# Shaping a nanobody around an arginine of malate dehydrogenase

An arginine is the landmark of this site on bacterial malate dehydrogenase. Its long, positively charged side chain sits on a loop, near a helical surface that mixes acidic and hydrophobic residues, and it touches several aromatic side chains of the starting nanobody. All structures and binding effects described here are predicted by computation, and none is measured in a laboratory.

Target sequence: MTLKPPVRIAVTGAAGQIAYATLFRIAGGIMLGRDQPVILQLLDLPQAQQALRGVIMEMQDCAFPLLADIFATDDPEVAFKDADIALLIGARPRTQGMERADLLHANAEIFKIQGAALNKVANRNVKVLVVGNPANTNAYIAMKSAPDIPPENFTALMRLDHHRAVS

Starting nanobody: QVQLVESGGGLVQAGGSLRLSCAASGFTFRIRFMYWYRQAPGKEREWVAAINVANGKTRYADSVKGRFTISRDNAKNTVYLQMNSLKPEDTAVYYCNVWAITSAGRYVDYWGQGTQVTVSA

The two are predicted to dock like this:
Amino acid sequence: MTLKPPVRIAVTGAAGQIAYATLFRIAGGIMLGRDQPVILQLLDLPQAQQALRGVIMEMQDCAFPLLADIFATDDPEVAFKDADIALLIGARPRTQGMERADLLHANAEIFKIQGAALNKVANRNVKVLVVGNPANTNAYIAMKSAPDIPPENFTALMRLDHHRAVS
Amino acid sequence: QVQLVESGGGLVQAGGSLRLSCAASGFTFRIRFMYWYRQAPGKEREWVAAINVANGKTRYADSVKGRFTISRDNAKNTVYLQMNSLKPEDTAVYYCNVWAITSAGRYVDYWGQGTQVTVSA
Repeated sequence: MTLKPPVRIAVTGAAGQIAYATLFRIAGGIMLGRDQPVILQLLDLPQAQQALRGVIMEMQDCAFPLLADIFATDDPEVAFKDADIALLIGARPRTQGMERADLLHANAEIFKIQGAALNKVANRNVKVLVVGNPANTNAYIAMKSAPDIPPENFTALMRLDHHRAVS
Repeated sequence: QVQLVESGGGLVQAGGSLRLSCAASGFTFRIRFMYWYRQAPGKEREWVAAINVANGKTRYADSVKGRFTISRDNAKNTVYLQMNSLKPEDTAVYYCNVWAITSAGRYVDYWGQGTQVTVSA
């Protein structure tokens, strides 16, 4: 089997449970195929970097043949650099005392920042997969913040593999 | 270093008033929401009040509505809880909780150490 050139996949919220399952499925060839090597570019908060190092060590111990490289960062311009795929996981969780409008505005700020970073440093034809409710609105905001990336490359994902596996 | 320092707790008789403060310092991220929570002995921590820093909007738990007022100063890094008409059931440790957004477009929250409020009958 001839292997394709590696694909760079940026993953935000990478220390979270939703991202964890998805990272293993990607590295295992389930999402992109058994002939597609990947480079995983993991983004999370500065305080999550130790947890991400643990995830990386676990994945390296699995010796995935398709995992060409993996690294963690807290800098979105490093995480999104030359990305071919961006999986945007991580919305502000609703807490008591938040109205729906507050939550919407808080999430809009997230995807505006991440969309602008993608526009600056990602591959011009990057595919952007936005996860988390309201996924359509969040994907639209990311798209509007990335005018140099084709709008058709933005997709809203209402559910991930973790939810399907549990249900 | 990020610090949240609560103050203003103490012993007060029922019907009295206290004003709690939470001073936030060391933040390089933009503060967006500030909250008060409380935890009475043997109970789960419960939400008390919230303020949206961007628009000044406030919210209150039903148990404190009309008696407690959350506010912030012009610098927007100190939040207050004015507690009037205090009842023995308001006895708890009161915690400040602050949410900020990072330059990476991620929300993070911080908790203070708490301040004790004791309301005697």

Numbering runs sequentially along each chain and follows no antibody scheme. The landmark is target Arg92, which the binder approaches with its CDR1 and CDR3 loops, while CDR2 meets target Glu99 and Asp102. Each round edits the binder, starting from the best design so far.

## Round 1: Ile101Thr/Gly105Lys

In CDR3, Ile101 rests against target Glu109, Ile110 and Ile113, and the backbone of Gly105 hydrogen-bonds to target Gln114. With threonine and lysine in their places, predicted affinity decreases sharply. No reliable binding pose emerges. Lost hydrophobic surface or crowding at the former glycine could be responsible.

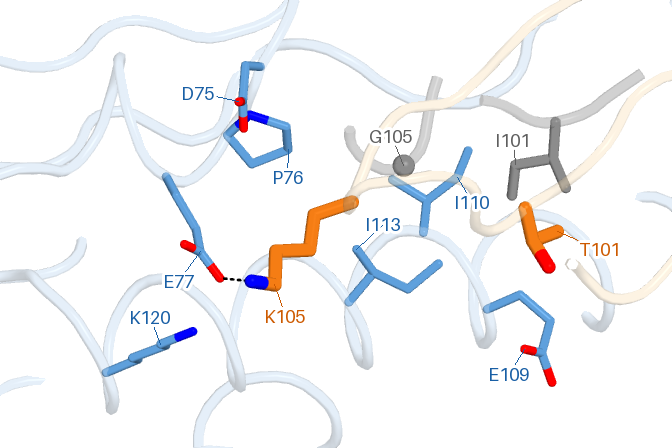
Ile101Thr/Gly105Lys near target Pro76, Glu109, Ile110 and Ile113, with old side chains in gray, new ones in orange and target residues in blue. Only one of the repeated predictions is pictured each time, with dashes for its possible hydrogen bonds; only those that persist from model to model count as bonds in the text.

## Round 2: Trp99Gln

Trp99 of CDR3 lies against target Arg92, Pro93 and Thr95. Replacing it with glutamine is expected to hurt binding. The resulting pose is uncertain, but in this design the broad indole ring probably gives the target loop support that a slimmer side chain does not.

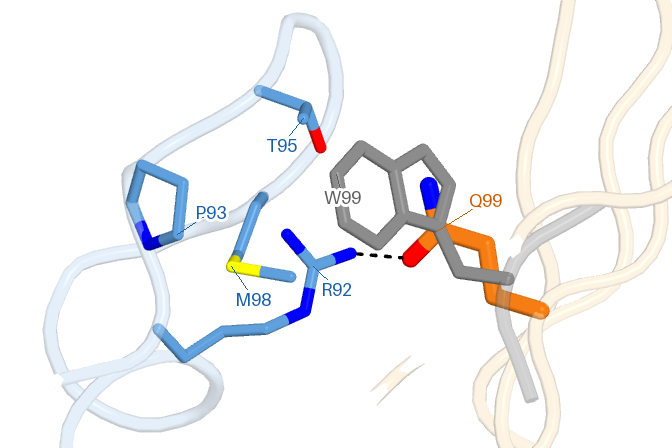
Trp99Gln beside target Arg92, Pro93, Thr95 and Met98.

## Round 3: Ala54Val/Lys57Arg

Both edits fall in CDR2, where Ala54 has no lasting target contact and Lys57 forms a salt bridge with target Glu99. The pair brings a large decrease in predicted affinity, and the nanobody cannot be placed with confidence. Arginine preserves the positive charge, so the original contacts do not explain the loss.

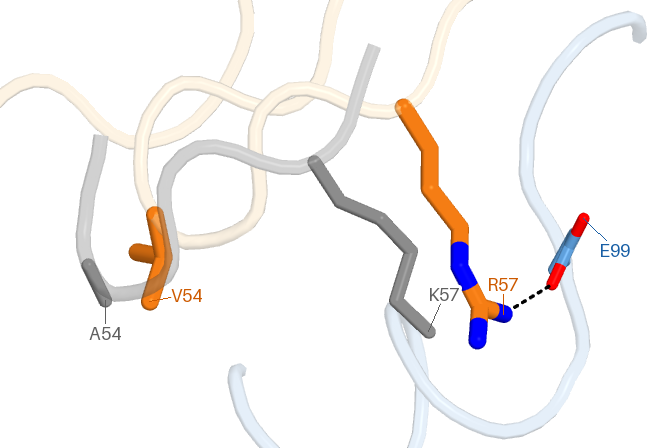
Ala54Val/Lys57Arg with target Glu99.

## Round 4: Ile101Met/Tyr107Leu

Binder Ile101 touches the target helix at Glu109, Ile110 and Ile113. Its CDR3 neighbor Tyr107 contacts target Arg92, Ala106 and Ile110 and hydrogen-bonds to Glu109. Editing both is expected to hurt badly, and no dependable pose results. The replacements are hydrophobic, which suggests that shape or the tyrosine hydroxyl matters too.

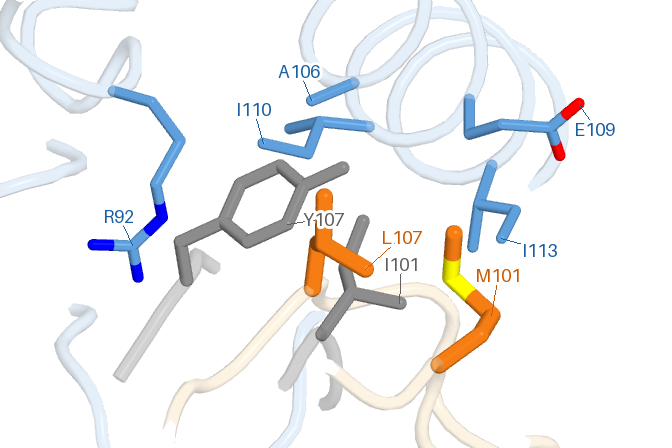
Ile101Met/Tyr107Leu among target Arg92, Ala106, Glu109, Ile110 and Ile113.

## Round 5: Ile101Val/Tyr110Lys

Valine shortens Ile101 by one carbon where it meets the target helix, and lysine replaces Tyr110, a CDR3 residue with no stable target contact. Predicted affinity falls steeply. With the pose unresolved, thinner helix contact cannot be told apart from a possible disturbance of CDR3 by the new charge.

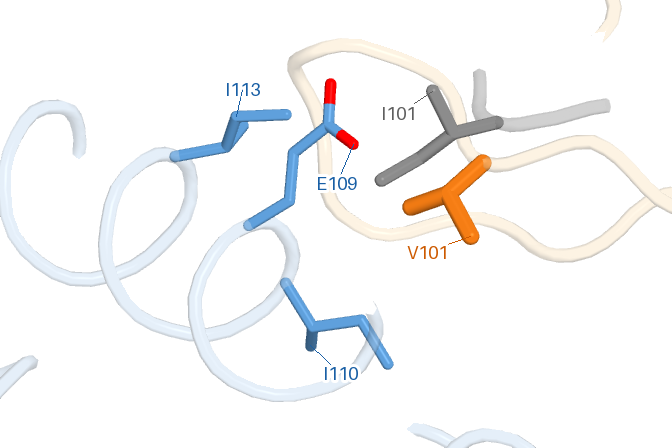
Ile101Val, overlaid on the earlier design's pose, with target Glu109, Ile110 and Ile113.

## Round 6: Gly56Asp/Val108Arg

Gly56 in CDR2 makes no consistent target contact, while Val108 in CDR3 leans on target Leu45. Putting charges at these positions is expected to hurt greatly. The complex has no well-defined arrangement. Arginine may be a poor partner for the leucine, or CDR2 may need the backbone freedom of glycine.

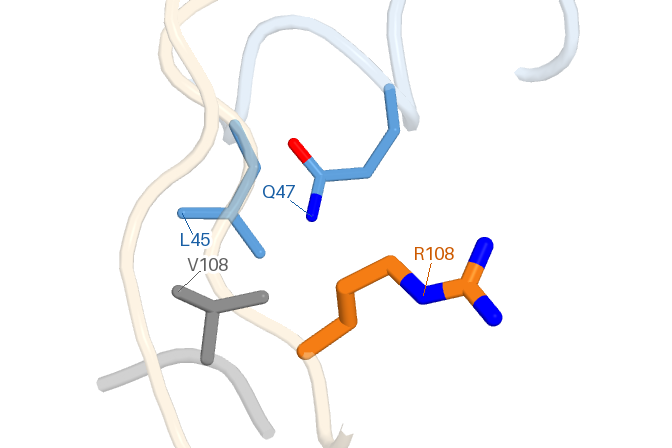
Val108Arg, overlaid on the earlier design's pose, near target Leu45 and Gln47.

## Round 7: Tyr35Ser/Arg106Tyr

Tyr35 in CDR1 hydrogen-bonds to target Arg92 and Thr95. Arg106 in CDR3 forms a salt bridge with target Asp44 and touches Leu45. Predicted affinity stays about level after the two edits, so the starting nanobody remains the best design so far.

Binder Ser35 has no steady partner, but Tyr106 lies along target Gly13, Leu43, Asp44 and Leu45, hydrogen-bonding to the backbones of the first two. Binder Phe33 and Trp99 lose contact with target Arg92 and pick up other nearby residues. Gains at position 106 may offset losses around position 35.

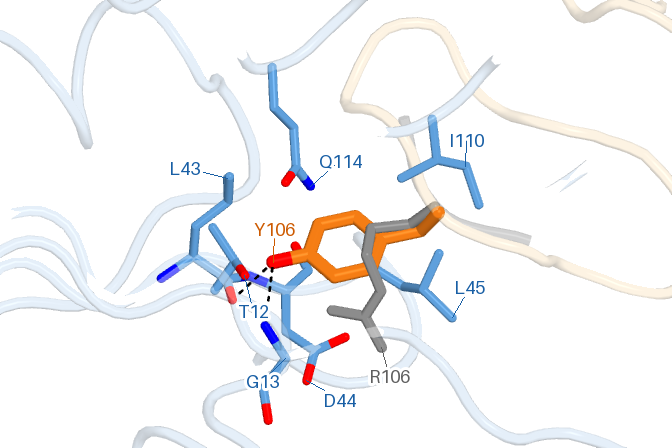
Arg106Tyr near target Gly13, Leu43, Asp44 and Leu45.

## Round 8: Ile101Trp/Gly105Ile

Larger side chains replace Ile101, which faces the target helix, and Gly105, whose backbone bonds to target Gln114. A large drop in predicted affinity follows, with no trustworthy pose. As in round 1, the two positions change together, so either may be the one that tolerates little change in shape.

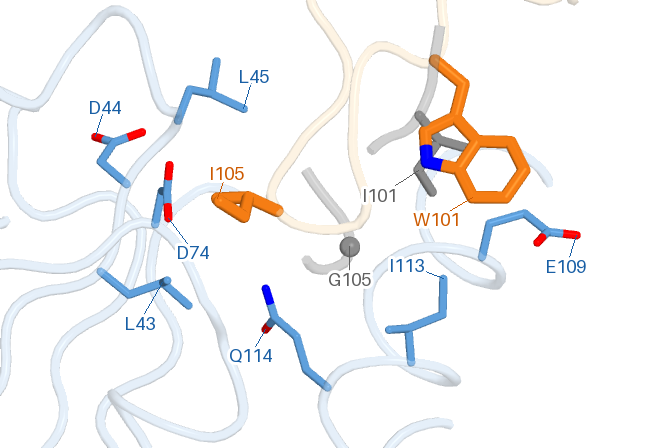
Ile101Trp/Gly105Ile with target Leu43, Asp74, Glu109, Ile113 and Gln114.

## Round 9: Arg59Leu/Tyr110Phe

Arg59 of CDR2 lies over target Gly97 and Glu99 and pairs with the latter's charge. Binder Tyr110 has no regular target partner. These edits are expected to hurt severely, and they leave the binding geometry uncertain. Leucine cannot form the salt bridge, a plausible cause, although the lost tyrosine hydroxyl is not tested separately.

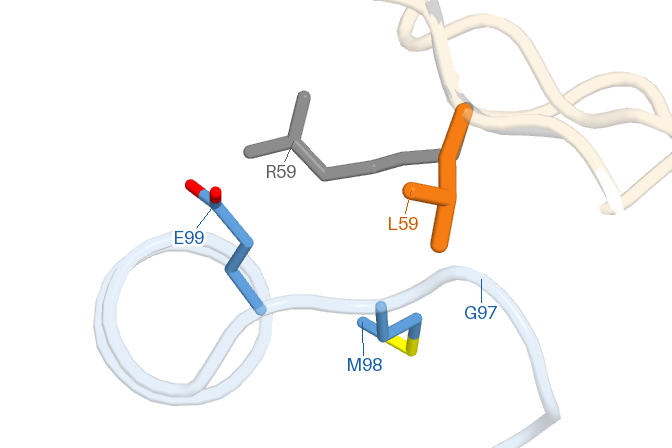
Arg59Leu, overlaid on the earlier design's pose, beside target Gly97, Met98 and Glu99.

## Round 10: Tyr107Gln/Val108Leu

Binder Tyr107 spans target Arg92 and the helix residues Ala106, Glu109 and Ile110, while binder Val108 meets target Leu45. Predicted affinity decreases markedly when both are replaced. No clear pose is found. Glutamine may fail to fill the space between loop and helix, and leucine may be too bulky at position 108.

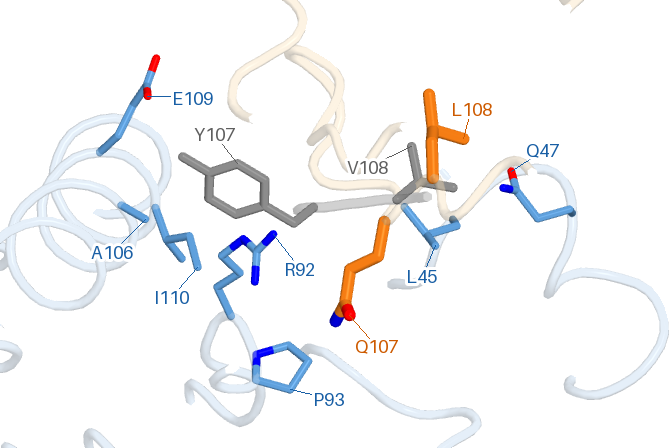
Tyr107Gln/Val108Leu, overlaid on the earlier design's pose, with target Leu45, Arg92, Ala106, Glu109 and Ile110.

## Round 11: Arg106Leu

This edit removes the CDR3 arginine that pairs with target Asp44 and touches Leu45. It is expected to help, and Arg106Leu is carried forward.

Leucine stays against both target residues without the salt bridge. Elsewhere, binder Trp99 and Ile101 gain contact with target Ala106, binder Phe33 trades target Arg92 and Ala106 for Asp102, and binder Tyr35 loses its bond to target Arg92. A compact nonpolar side chain seems to suit this patch. Exposed salt bridges often contribute little, because both charges must shed water to pair.

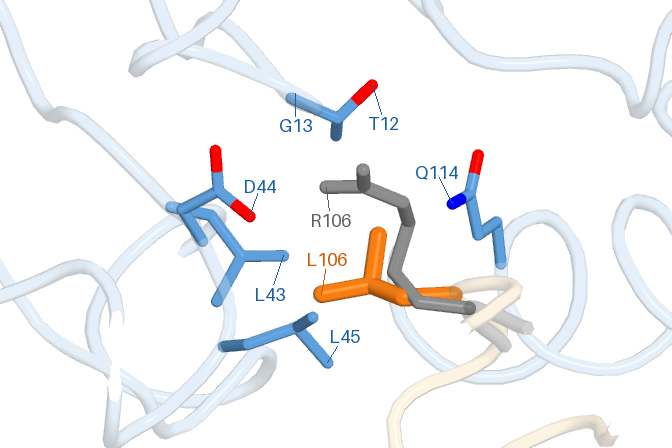
Arg106Leu beside target Leu43, Asp44 and Leu45.

## Round 12: Phe33Tyr/Lys57Arg

Phe33 in CDR1 now contacts target Met98 and Asp102, and Lys57 in CDR2 pairs with target Glu99. Predicted affinity increases with the two edits, and both join the best design so far.

Binder Tyr33 hydrogen-bonds to target Asp102, while Arg57 keeps the salt bridge. Binder Asn52 loses its own bond to that aspartate, and Ile101 parts from target Ala106. The new hydroxyl is an appealing explanation, but neither edit is isolated. Lys57Arg also appears in round 3, so the loss there may reflect Ala54Val or the different background.

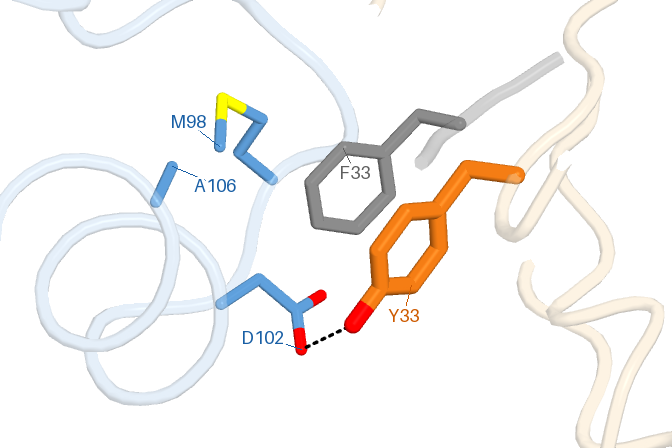
Phe33Tyr with target Met98, Asp102 and Ala106.

## Round 13: Ile101Lys/Leu106Phe

At this stage binder Ile101 touches target Glu109 and Ile110, and binder Leu106 nestles against target Leu43, Asp44 and Leu45. Lysine and phenylalanine here are expected to hurt substantially. The nanobody has no convincing placement. Any attraction between lysine and target Glu109 apparently fails to make up for poorer fit at one or both positions.

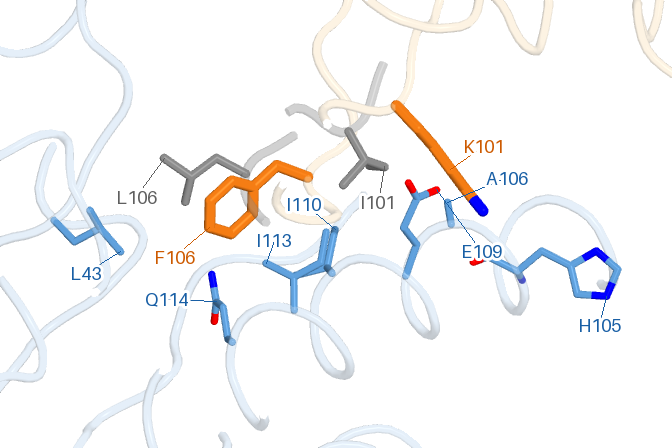
Ile101Lys/Leu106Phe, overlaid on the earlier design's pose, near target Leu43, Glu109, Ile110 and Ile113.

## Round 14: Arg32Asp/Trp99Gln

Arg32 in CDR1, originally paired with target Glu109, no longer has a stable contact. Binder Trp99 rests on target Arg92, Met98 and Ala106. Together the edits increase predicted affinity, and both are kept.

Binder Asp32 forms a salt bridge with target Arg92, and Gln99 both touches and hydrogen-bonds to target Arg92 and Thr95. Binder Arg30, Tyr33 and Tyr35 gain contacts with target Glu109, Met98 and Thr95, respectively, while binder Arg59 loses some contact with the loop.

Trp99Gln alone is expected to hurt in round 2. Glutamine may pay off once a neighboring acid holds the target arginine in place, though the edits kept in between could also contribute.

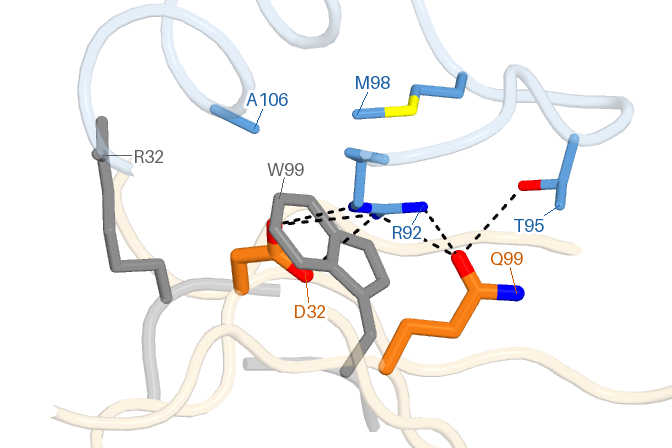
Arg32Asp/Trp99Gln around target Arg92, Thr95, Met98 and Ala106.

## Round 15: Tyr35Arg/Tyr110Arg

Binder Tyr35 hydrogen-bonds to target Thr95, and binder Tyr110 now does so to target Gln47. Exchanging both for arginine lowers predicted affinity.

Arg35 keeps the bond to target Thr95 and adds one to the backbone of Gln96, whereas Arg110 only grazes target Gln47. That weakened contact, or added positive charge near target Arg92, may outweigh the extra bond.

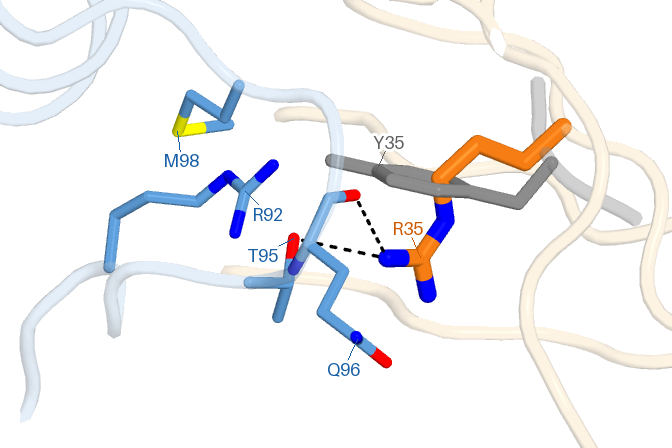
Tyr35Arg beside target Arg92, Thr95, Gln96 and Met98.

## Round 16: Ala54Pro/Val108Ala

Ala54 in CDR2 still has no persistent target contact, and Val108 in CDR3 sits against target Leu45. This pair is expected to help and becomes part of the best design so far.

Pro54 likewise has no steady partner, and Ala108 still reaches target Leu45. Binder Tyr35 gains a bond to the backbone of target Gln96, binder Ile101 meets target Arg92, and binder Ala50 leaves target Gly97. Proline might stiffen CDR2, or alanine might let CDR3 settle, but the contacts at the edited positions do not explain the gain.

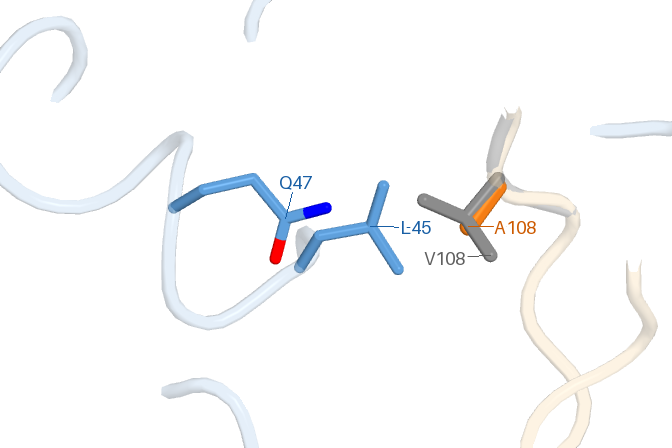
Val108Ala near target Leu45 and Gln47.

## Round 17: Ser103Asn

Ser103 of CDR3 only brushes target Ile113. Asparagine leaves predicted affinity essentially unchanged and is not adopted. Its contact is just as marginal, consistent with a position at the rim of the interface.

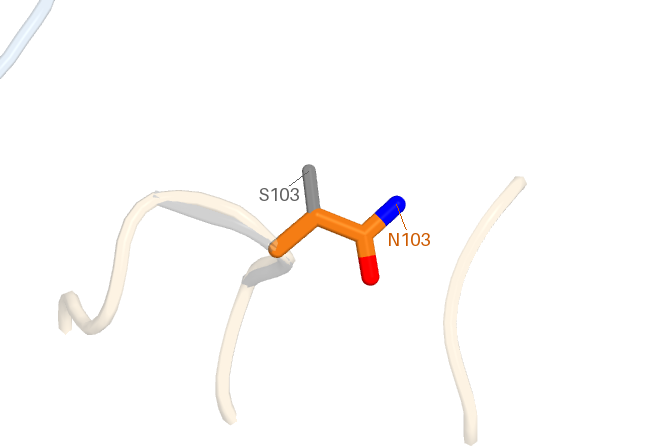
Ser103Asn, with no target residue close enough to be drawn.

## Round 18: Asp32Asn/Tyr107Val

Binder Asp32 pairs with target Arg92, and binder Tyr107 lies against that arginine and target Pro93. Predicted affinity decreases greatly with these edits.

Asn32 loses the salt bridge and merely skims target Glu109, while Val107 touches target Arg92 and Ile110. Binder Tyr33, Tyr35 and Gln99 each lose a hydrogen bond to the target loop. The charge, the aromatic ring or both probably help position that loop for the surrounding bonds.

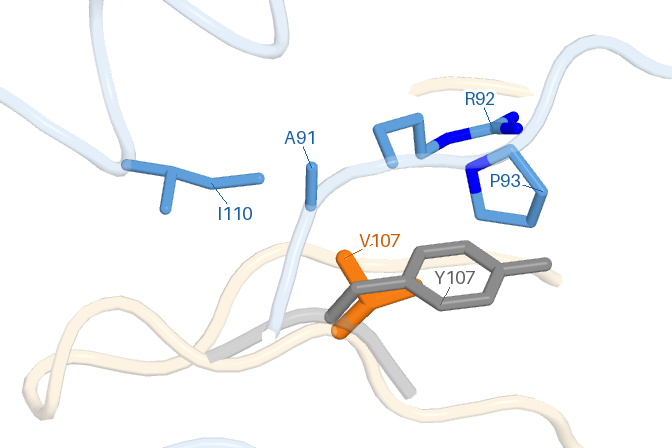
Tyr107Val with target Ala91, Arg92, Pro93 and Ile110.

## The resulting design

The overall best is the design from round 16, carrying Arg32Asp/Phe33Tyr/Ala54Pro/Lys57Arg/Trp99Gln/Arg106Leu/Val108Ala. Its predicted affinity is far higher than that of the starting nanobody, and its interface is modelled with confidence.

Final nanobody: QVQLVESGGGLVQAGGSLRLSCAASGFTFRIDYMYWYRQAPGKEREWVAAINVPNGRTRYADSVKGRFTISRDNAKNTVYLQMNSLKPEDTAVYYCNVQAITSAGLYADYWGQGTQVTVSA

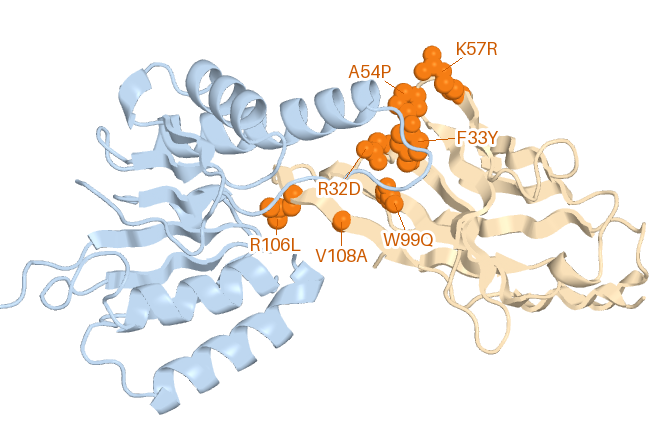
The whole final complex, with the target in pale blue, the binder in pale orange and side chains that differ from the start as orange spheres.

## What this target wants from a binder

Around target Arg92, the predictions favor an acid at binder position 32 together with glutamine at 99, and a tyrosine ring at 107. The rest of that target loop, from Thr95 to Glu99, is held by binder Tyr35, framework Trp47 and the positive charge of Arg59. Binder Tyr33 and Asn52 supply hydrogen bonds to target Asp102.

Along CDR3, the predictions favor modest nonpolar side chains: isoleucine at 101 against the target helix, alanine at 104 on target Pro76, leucine at 106 along target Leu43 to Leu45, and alanine at 108 beside target Leu45. Binder Gly105 contributes a backbone bond to target Gln114.

Every variant that replaces binder Ile101, Gly105, Tyr107 or Arg59 has much lower predicted affinity, and those adding positive charge at 35, 108 or 110 are also expected to hurt. All of these involve paired edits, so they mark changes to approach cautiously without fixing blame on one residue. Position 99 is best judged with its neighbors, since the predictions disfavor glutamine in the starting design and favor it in the later combination with Asp32.